# Designing a nanobody against a DUF4160 domain-containing protein

The target is a DUF4160 domain-containing protein: MPNYFTFLGLKLYFWSNEGNEPIHVHVAHGKPSLSSTKFWILSDGSCQQANNKGELSRKEIKLVTKFIVKNYDEICETWKDFYNLKEITFYK

The starting nanobody, numbered sequentially along its chain: DVQLQASGGGSVQAGGSLRLSCVASQNIVSDYIMGWYRQVPGSQRERVALIIDDVIRMAGSVEGRFTISRDNAKNSIYLQMNNLKPEDSAVYYCRAYLDDDYWGQGTQVTVSS

In silico complex, binder last:
């Protein structure tokens, strides 16, 4: 089962060691790296950019945001499945 | 600088309808996550509805009764509220956000039994 989503040349993924954190995704142009952009997945069905270390353009940020909102339920279920969790902690 | 102006609130009896409007001062409605939130004094604001492009997310408590929509030409979003209940009484706020975040001033909705 994939631990990431691919969208328009971007990869959205989870790190294997972050299951005790509030739900979030990392976004990068290529393979996962420490230089990725982070988005918190929020309890209200939206997301919030935590940083832009992956240097996404504003257009890319908009595309990622639309993708996250559109696929919110799948992202949440994938997070729970990936970390074997019963419930999600949200940043806010 | 973006300003959001919410309007359309008022008092209605239970079972009634209201339509809220939110007009943005700049052409952002097509590009931002737009939403309606509500707040009862002493509580946190809660999400009622979100819209971005053709994607809509509704709070479970209002699903089937409320509808969010937008008109990009008027730079506006709307909340059609049908079959209103006393628990829907709140100040309703519109919000526009992406990497920046804007809130309207709010409009009061009061539903009496």
């Amino acid at each position: 089962m994939p631990n990431y989503f691919t969208f328009l040349g971007l990869k959205l993924y989870f790190w294997s060691n972050e299951g005790n954190e509030p739900i979030h995704v990392h976004v990068a142009h290529g393979k996962p790296s420490l230089s990725s952009t982070k988005f918190w997945i929020l309890s209200d069905g939206s997301c919030q950019q935590a940083n832009n270390k992956g240097e996404l353009s504003r257009k890319e940020i908009k595309l990622v945001t639309k993708f996250i909102v559109k696929n919110y339920d799948e992202i949440c279920e994938t997070w729970k499945d990936f970390y074997n969790l019963k419930e999600i902690t949200f940043y806010k | 600088d973006v300003q959001l102006q919410a309007s359309g609130g008022g008092s209605v009896q239970a079972g009634g309808s209201l339509r809220l409007s939110c007009v943005a001062s700049q052409n952002i409605v097509s590009d931002y996550i737009m939403g309606w939130y509500r707040q009862v004094p002493g509580s946190q604001r809660e999400r009622v509805a979100l819209i971005i492009d053709d994607v809509i997310r509704m709070a479970g408590s209002v699903e089937g009764r409320f509808t969010i929509s937008r008109d990009n030409a008027k730079n506006s979003i709307y909340l059609q509220m049908n079959n209103l209940k006393p628990e829907d009484s709140a100040v309703y706020y519109c919000r526009a956000y992406l990497d920046d975040d804007y809130w309207g001033q709010g409009t009061q909705v009061t539903v009496s039994s």

All structures and outcomes here are computed predictions, not measurements.

## D53T

What happens to affinity when D53T is introduced into the binder?

Prediction: Affinity falls relative to the starting design, our first incumbent. In CDR2, D53 rests against target K66 and forms a salt bridge with it. Threonine has no charge to offer that lysine, which may explain why the mutant cannot be placed confidently.

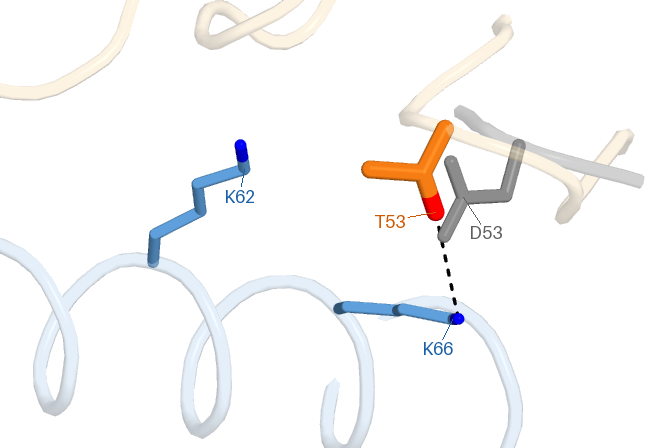
D53T near target K62 and K66, with the old side chain gray, the new one orange and target residues blue. Each close-up shows one of several predicted models, with close polar atoms joined by dashes; the text follows the consensus of the predictions, so the two can differ.

## D31N

Does the D31N mutant gain or lose affinity?

Prediction: Neither; affinity is about the same, and the incumbent stays. Neutralizing this CDR1 residue exchanges a salt bridge with target K62 for a backbone hydrogen bond to target K66. The charge appears dispensable here.

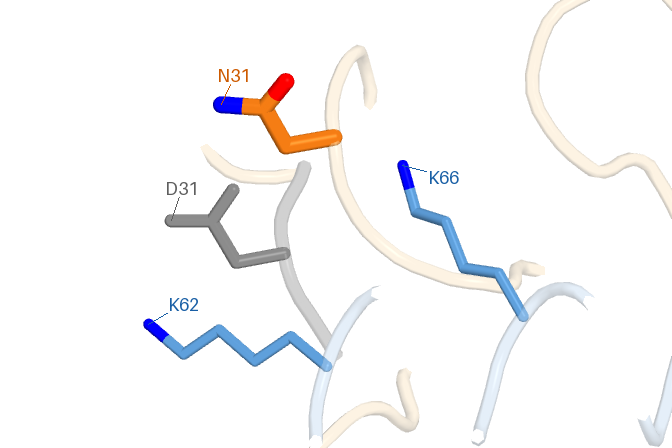
D31N near target K62 and K66.

## D31N, L50K, L98Q and D100G

In which direction, if any, does binding move with D31N, L50K, L98Q and D100G?

Prediction: Sharply downward, with no reliable pose. In the incumbent, L50 in CDR2 lies against target S46, while in CDR3, L98 meets target K62 and T65 and D100 grazes target R58. Making both leucines polar may spoil their packing. D31N is tolerated alone, but no single replacement can be blamed.

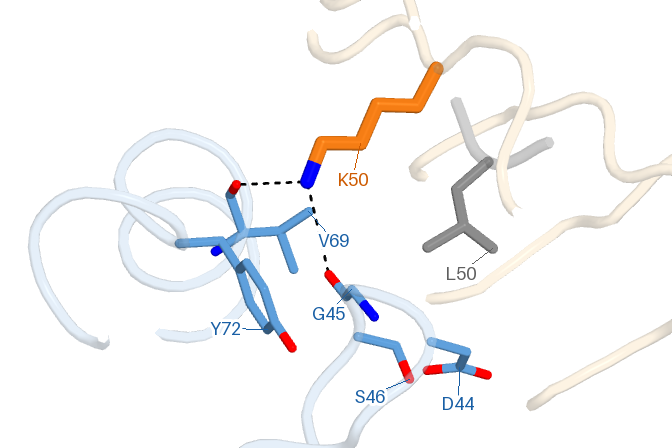
L50K near target D44, G45, S46, V69 and Y72.

## R95N

What does R95N do to affinity?

Prediction: Affinity falls steeply. R95 in CDR3 forms a salt bridge with target D44, a loop residue also held by binder framework residues Y37 and R47. Asparagine is shorter and neutral, and the mutant's pose is uncertain, suggesting that this charge pair anchors the complex.

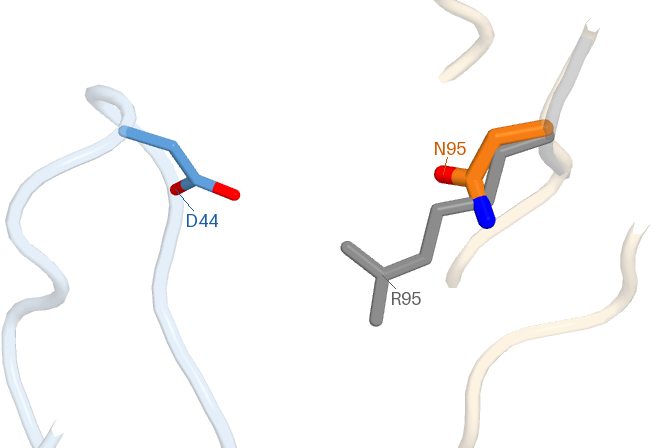
R95N overlaid on the earlier design's pose, near target D44.

## D101E

Is affinity gained or lost with D101E?

Prediction: It is gained, and this mutant becomes the incumbent. The replacement lengthens a CDR3 side chain while keeping its charge. Neither residue touches the target consistently, so the contacts do not explain the gain.

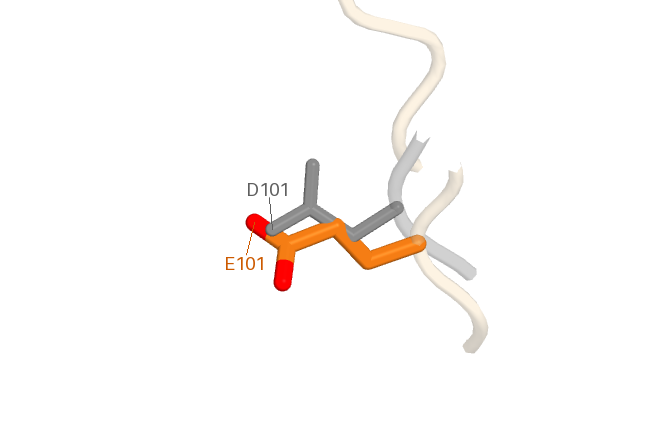
D101E, with no target residue close enough to be drawn.

## S30E, R57K, M58Y and L98R

Which way does binding go with S30E, R57K, M58Y and L98R?

Prediction: Upward, and all four replacements join D101E in the incumbent. In CDR1, E30 keeps serine's backbone hydrogen bond to target K62 and adds a salt bridge, a natural match for this lysine-rich helix. In CDR2, K57 gives up arginine's contacts with target Y72 and D73 but stays against target V69 and hydrogen-bonds to its backbone. Binder position 58 has no lasting contact before or after.

R98 trades leucine's packing on target I61, K62 and T65 for a hydrogen bond between its backbone and that of target Q49. Elsewhere, binder I33, D53 and Y97 gain packing on target S46, K62 and L42 respectively, while binder Y32 and D99 lose their bonds to target R58. The credit belongs to the combination.

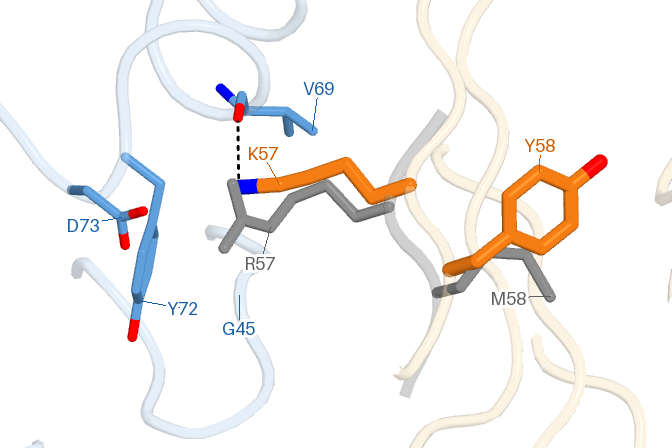
R57K and M58Y near target G45, V69, Y72 and D73.

## K57Y

What happens to affinity when K57Y is introduced?

Prediction: Affinity drops sharply, and no dependable pose emerges. K57 lies along target V69 and bonds to its backbone. Lysine and the earlier arginine are both flexible and positive, so a rigid, neutral ring probably suits this spot poorly.

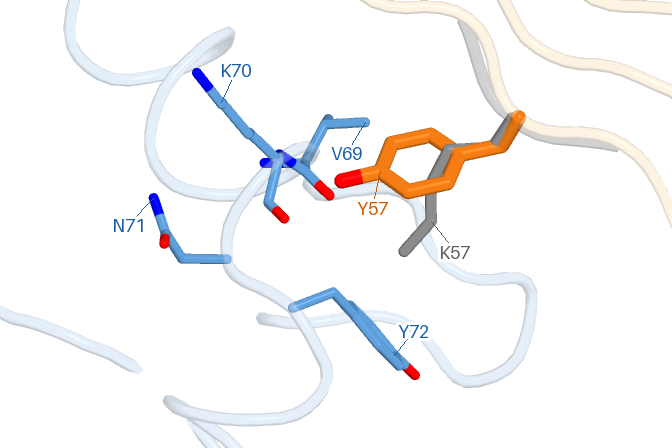
K57Y overlaid on the earlier design's pose, near target V69, K70, N71 and Y72.

## D53Y

Does the D53Y mutant gain or lose affinity?

Prediction: It loses a great deal. Tyrosine still lies against target K62 and K66, but the salt bridge to K66 disappears, as do hydrogen bonds from binder E30, Y97 and D99. Together with D53T, this suggests that packing cannot substitute for negative charge here.

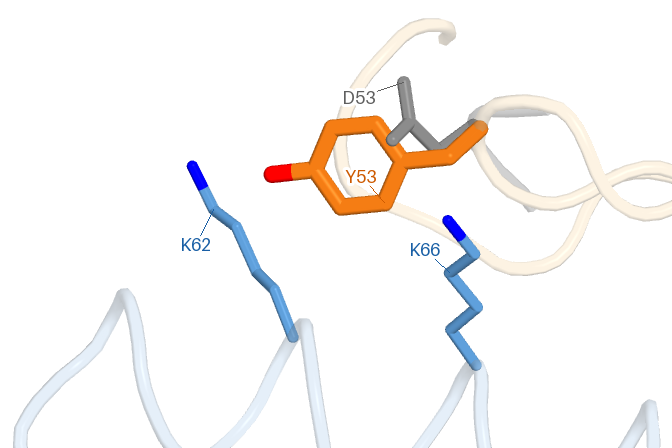
D53Y near target K62 and K66.

## D31N, L50F, D53G and R98H

How does binding shift, if at all, with D31N, L50F, D53G and R98H?

Prediction: Downward, and the binder adopts a different pose. In the incumbent, D31 now pairs with target R58, while binder L50, D53 and R98 engage target S46, K66 and Q49. In the mutant, N31 meets target T6, F50 meets target E74 and E77, G53 grazes target F5, and H98 grazes target F7 and L8. Losing the charge of D53 may contribute, but its effect is not isolated.

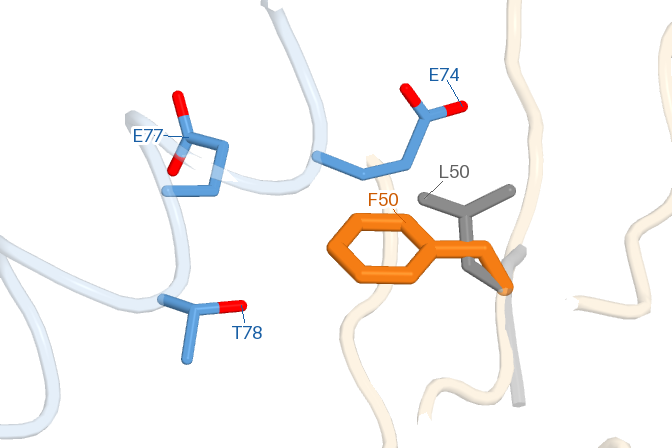
L50F near target E74, E77 and T78, with the old binder overlaid on the new pose.

## E30D, D31F, V55G and Y97R

What becomes of affinity with E30D, D31F, V55G and Y97R?

Prediction: Affinity falls steeply, leaving the pose uncertain. The replacements shorten the acid paired with target K62, remove the one paired with target R58, and strip the CDR2 valine that covers target K66, V69 and K70. They also put a positive charge where Y97 hydrogen-bonds to target Q48 and K92. Any of these could hurt.

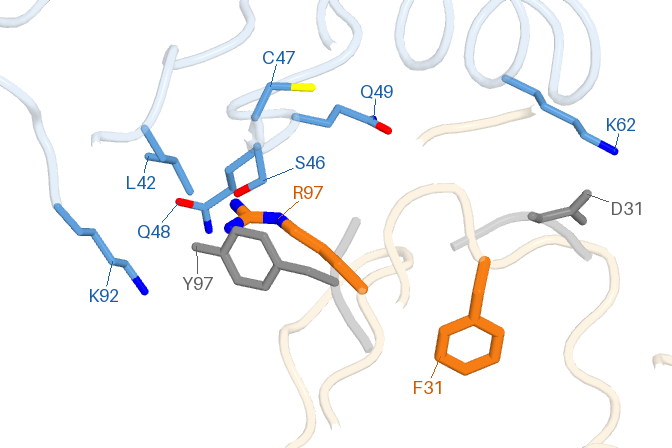
Y97R and D31F overlaid on the earlier design's pose, near target L42, S46, C47, Q48, Q49, K62 and K92.

## R95Q

Does R95Q raise or lower affinity?

Prediction: It lowers affinity greatly, with no trustworthy pose. The incumbent's R95 pairs with target D44 and hydrogen-bonds to target S46. Glutamine reaches farther than asparagine yet also fares badly, pointing to a need for arginine's charge, perhaps along with its length.

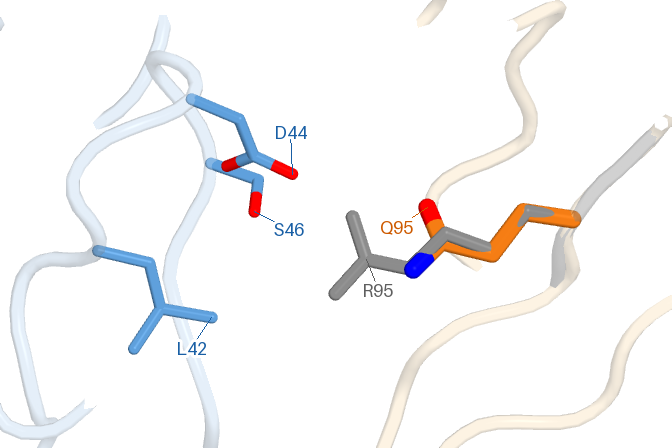
R95Q overlaid on the earlier design's pose, near target L42, D44 and S46.

## D53E

In which direction, if any, does D53E move binding?

Prediction: There is no clear change, so D53 stays. Glutamate forms salt bridges with both target K62 and K66, but binder E30 and K57 lose their backbone hydrogen bonds. Unlike threonine or tyrosine, it matches aspartate overall, supporting the idea that charge matters most here.

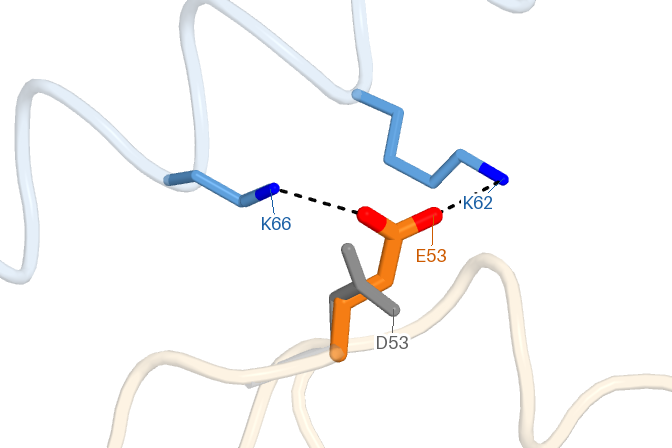
D53E near target K62 and K66.

## L50K, V55G, R98Y and E101W

What happens to affinity when L50K, V55G, R98Y and E101W are introduced?

Prediction: Affinity drops sharply, and the mutant cannot be placed reliably. L50K puts a charge where leucine meets target S46, and V55G removes packing against the target helix. R98Y alters the residue whose backbone bonds to target Q49, while E101W removes a salt bridge that the incumbent now makes with target K92. Their separate effects are unknown.

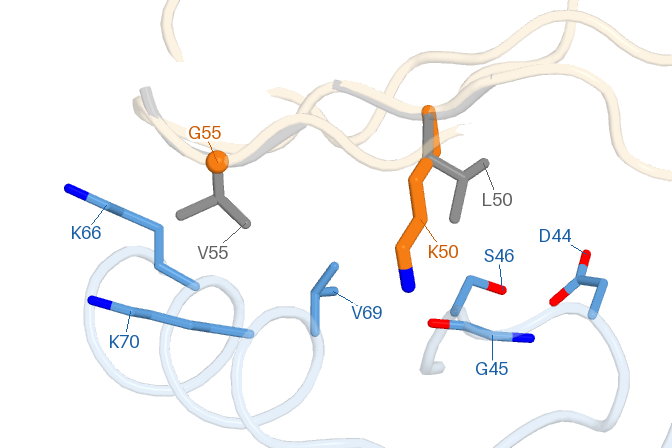
L50K and V55G overlaid on the earlier design's pose, near target D44, G45, S46, K66, V69 and K70.

## I52L

Does the I52L mutant gain or lose affinity?

Prediction: Neither; it roughly matches the incumbent, which stays. This CDR2 side chain shifts from target K66 and V69 to target K62, T65 and K66. Binder E30 loses its salt bridge, and binder I33 and D53 lose some packing. Either hydrophobic shape seems acceptable.

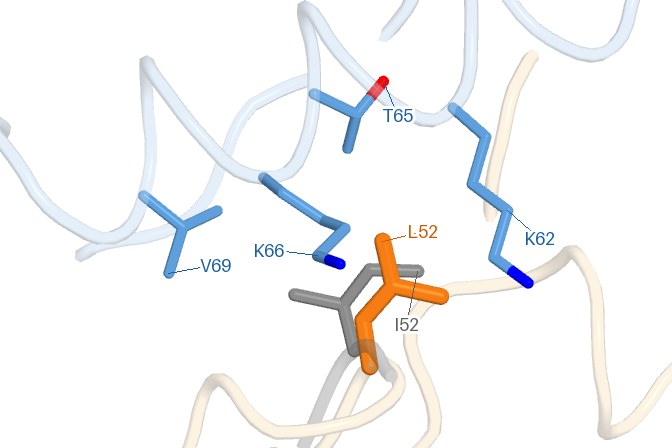
I52L near target K62, T65, K66 and V69.

## I33S

Which way does binding go with I33S?

Prediction: Steeply downward. I33 in CDR1 spans target S46 on a strand and T65 and V69 on a helix, whereas serine only brushes T65. Binder I52 and Y97 find new packing, but L50 and I52 lose some and E30 loses its salt bridge. A small polar residue probably leaves this junction underfilled.

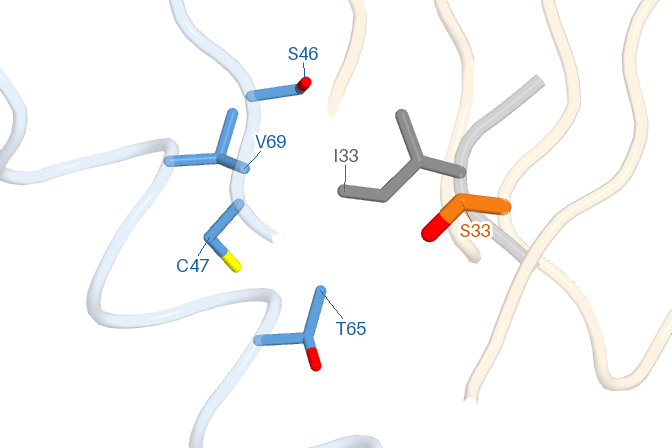
I33S near target S46, C47, T65 and V69.

## Y97I

What does Y97I do to affinity?

Prediction: Affinity rises greatly, and the mutant becomes the incumbent. In CDR3, Y97 lies against target L42, C47 and Q48 and hydrogen-bonds to Q48 and K92. Isoleucine keeps only the packing on Q48, while binder L50 gains contact with target G45. The smaller side chain may let the surfaces settle together, though the contacts alone do not explain so large a gain.

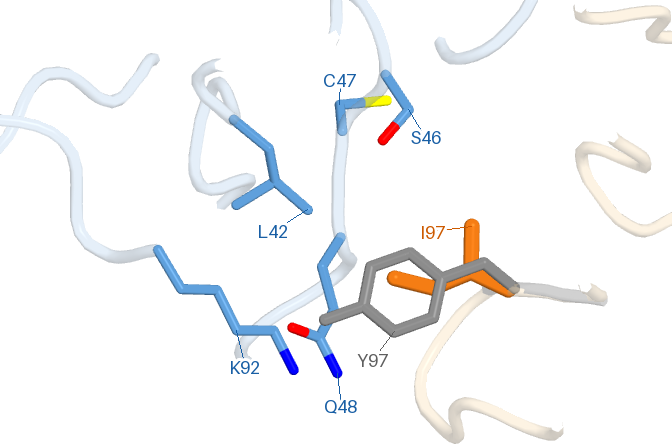
Y97I near target L42, S46, C47, Q48 and K92.

## The overall best design

The last incumbent carries S30E, R57K, M58Y, Y97I, L98R and D101E. It has a confidently modelled interface and is predicted to bind far better than the starting design.

Its sequence: DVQLQASGGGSVQAGGSLRLSCVASQNIVEDYIMGWYRQVPGSQRERVALIIDDVIKYAGSVEGRFTISRDNAKNSIYLQMNNLKPEDSAVYYCRAIRDDEYWGQGTQVTVSS

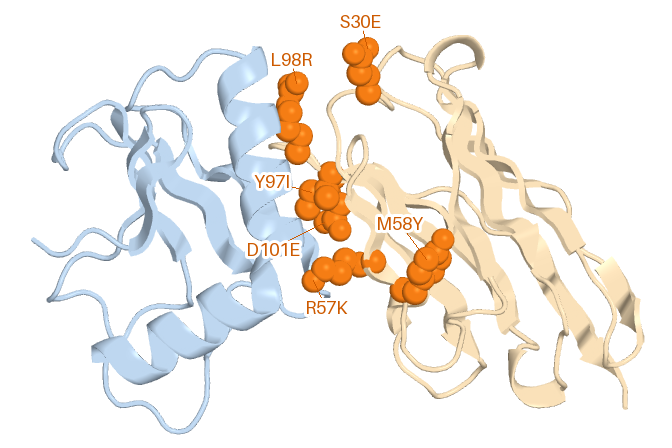
The final complex, with the target pale blue, the binder pale orange and side chains that differ from the start as orange spheres.

## What this target wants from a binder

The predictions favor complementary charges around a hydrophobic center. Target D44 calls for arginine at binder position 95, supported by framework Y37 and R47. Target K66 calls for an acid at binder position 53, either aspartate or glutamate. Binder E30, D31 and E101 pair with target K62, R58 and K92, though these pairs are less clearly essential.

In the center, the models favor isoleucine at binder position 33 and isoleucine or leucine at 52, with L50 and V55 extending the packing. They prefer a flexible, positive side chain at binder position 57, beside target V69, and isoleucine over tyrosine at 97, against target Q48.

The predictions argue against neutralizing binder positions 53 or 95, shrinking 33 to serine, or placing tyrosine at 57. L50K and V55G also deserve caution, although they appear only in combinations.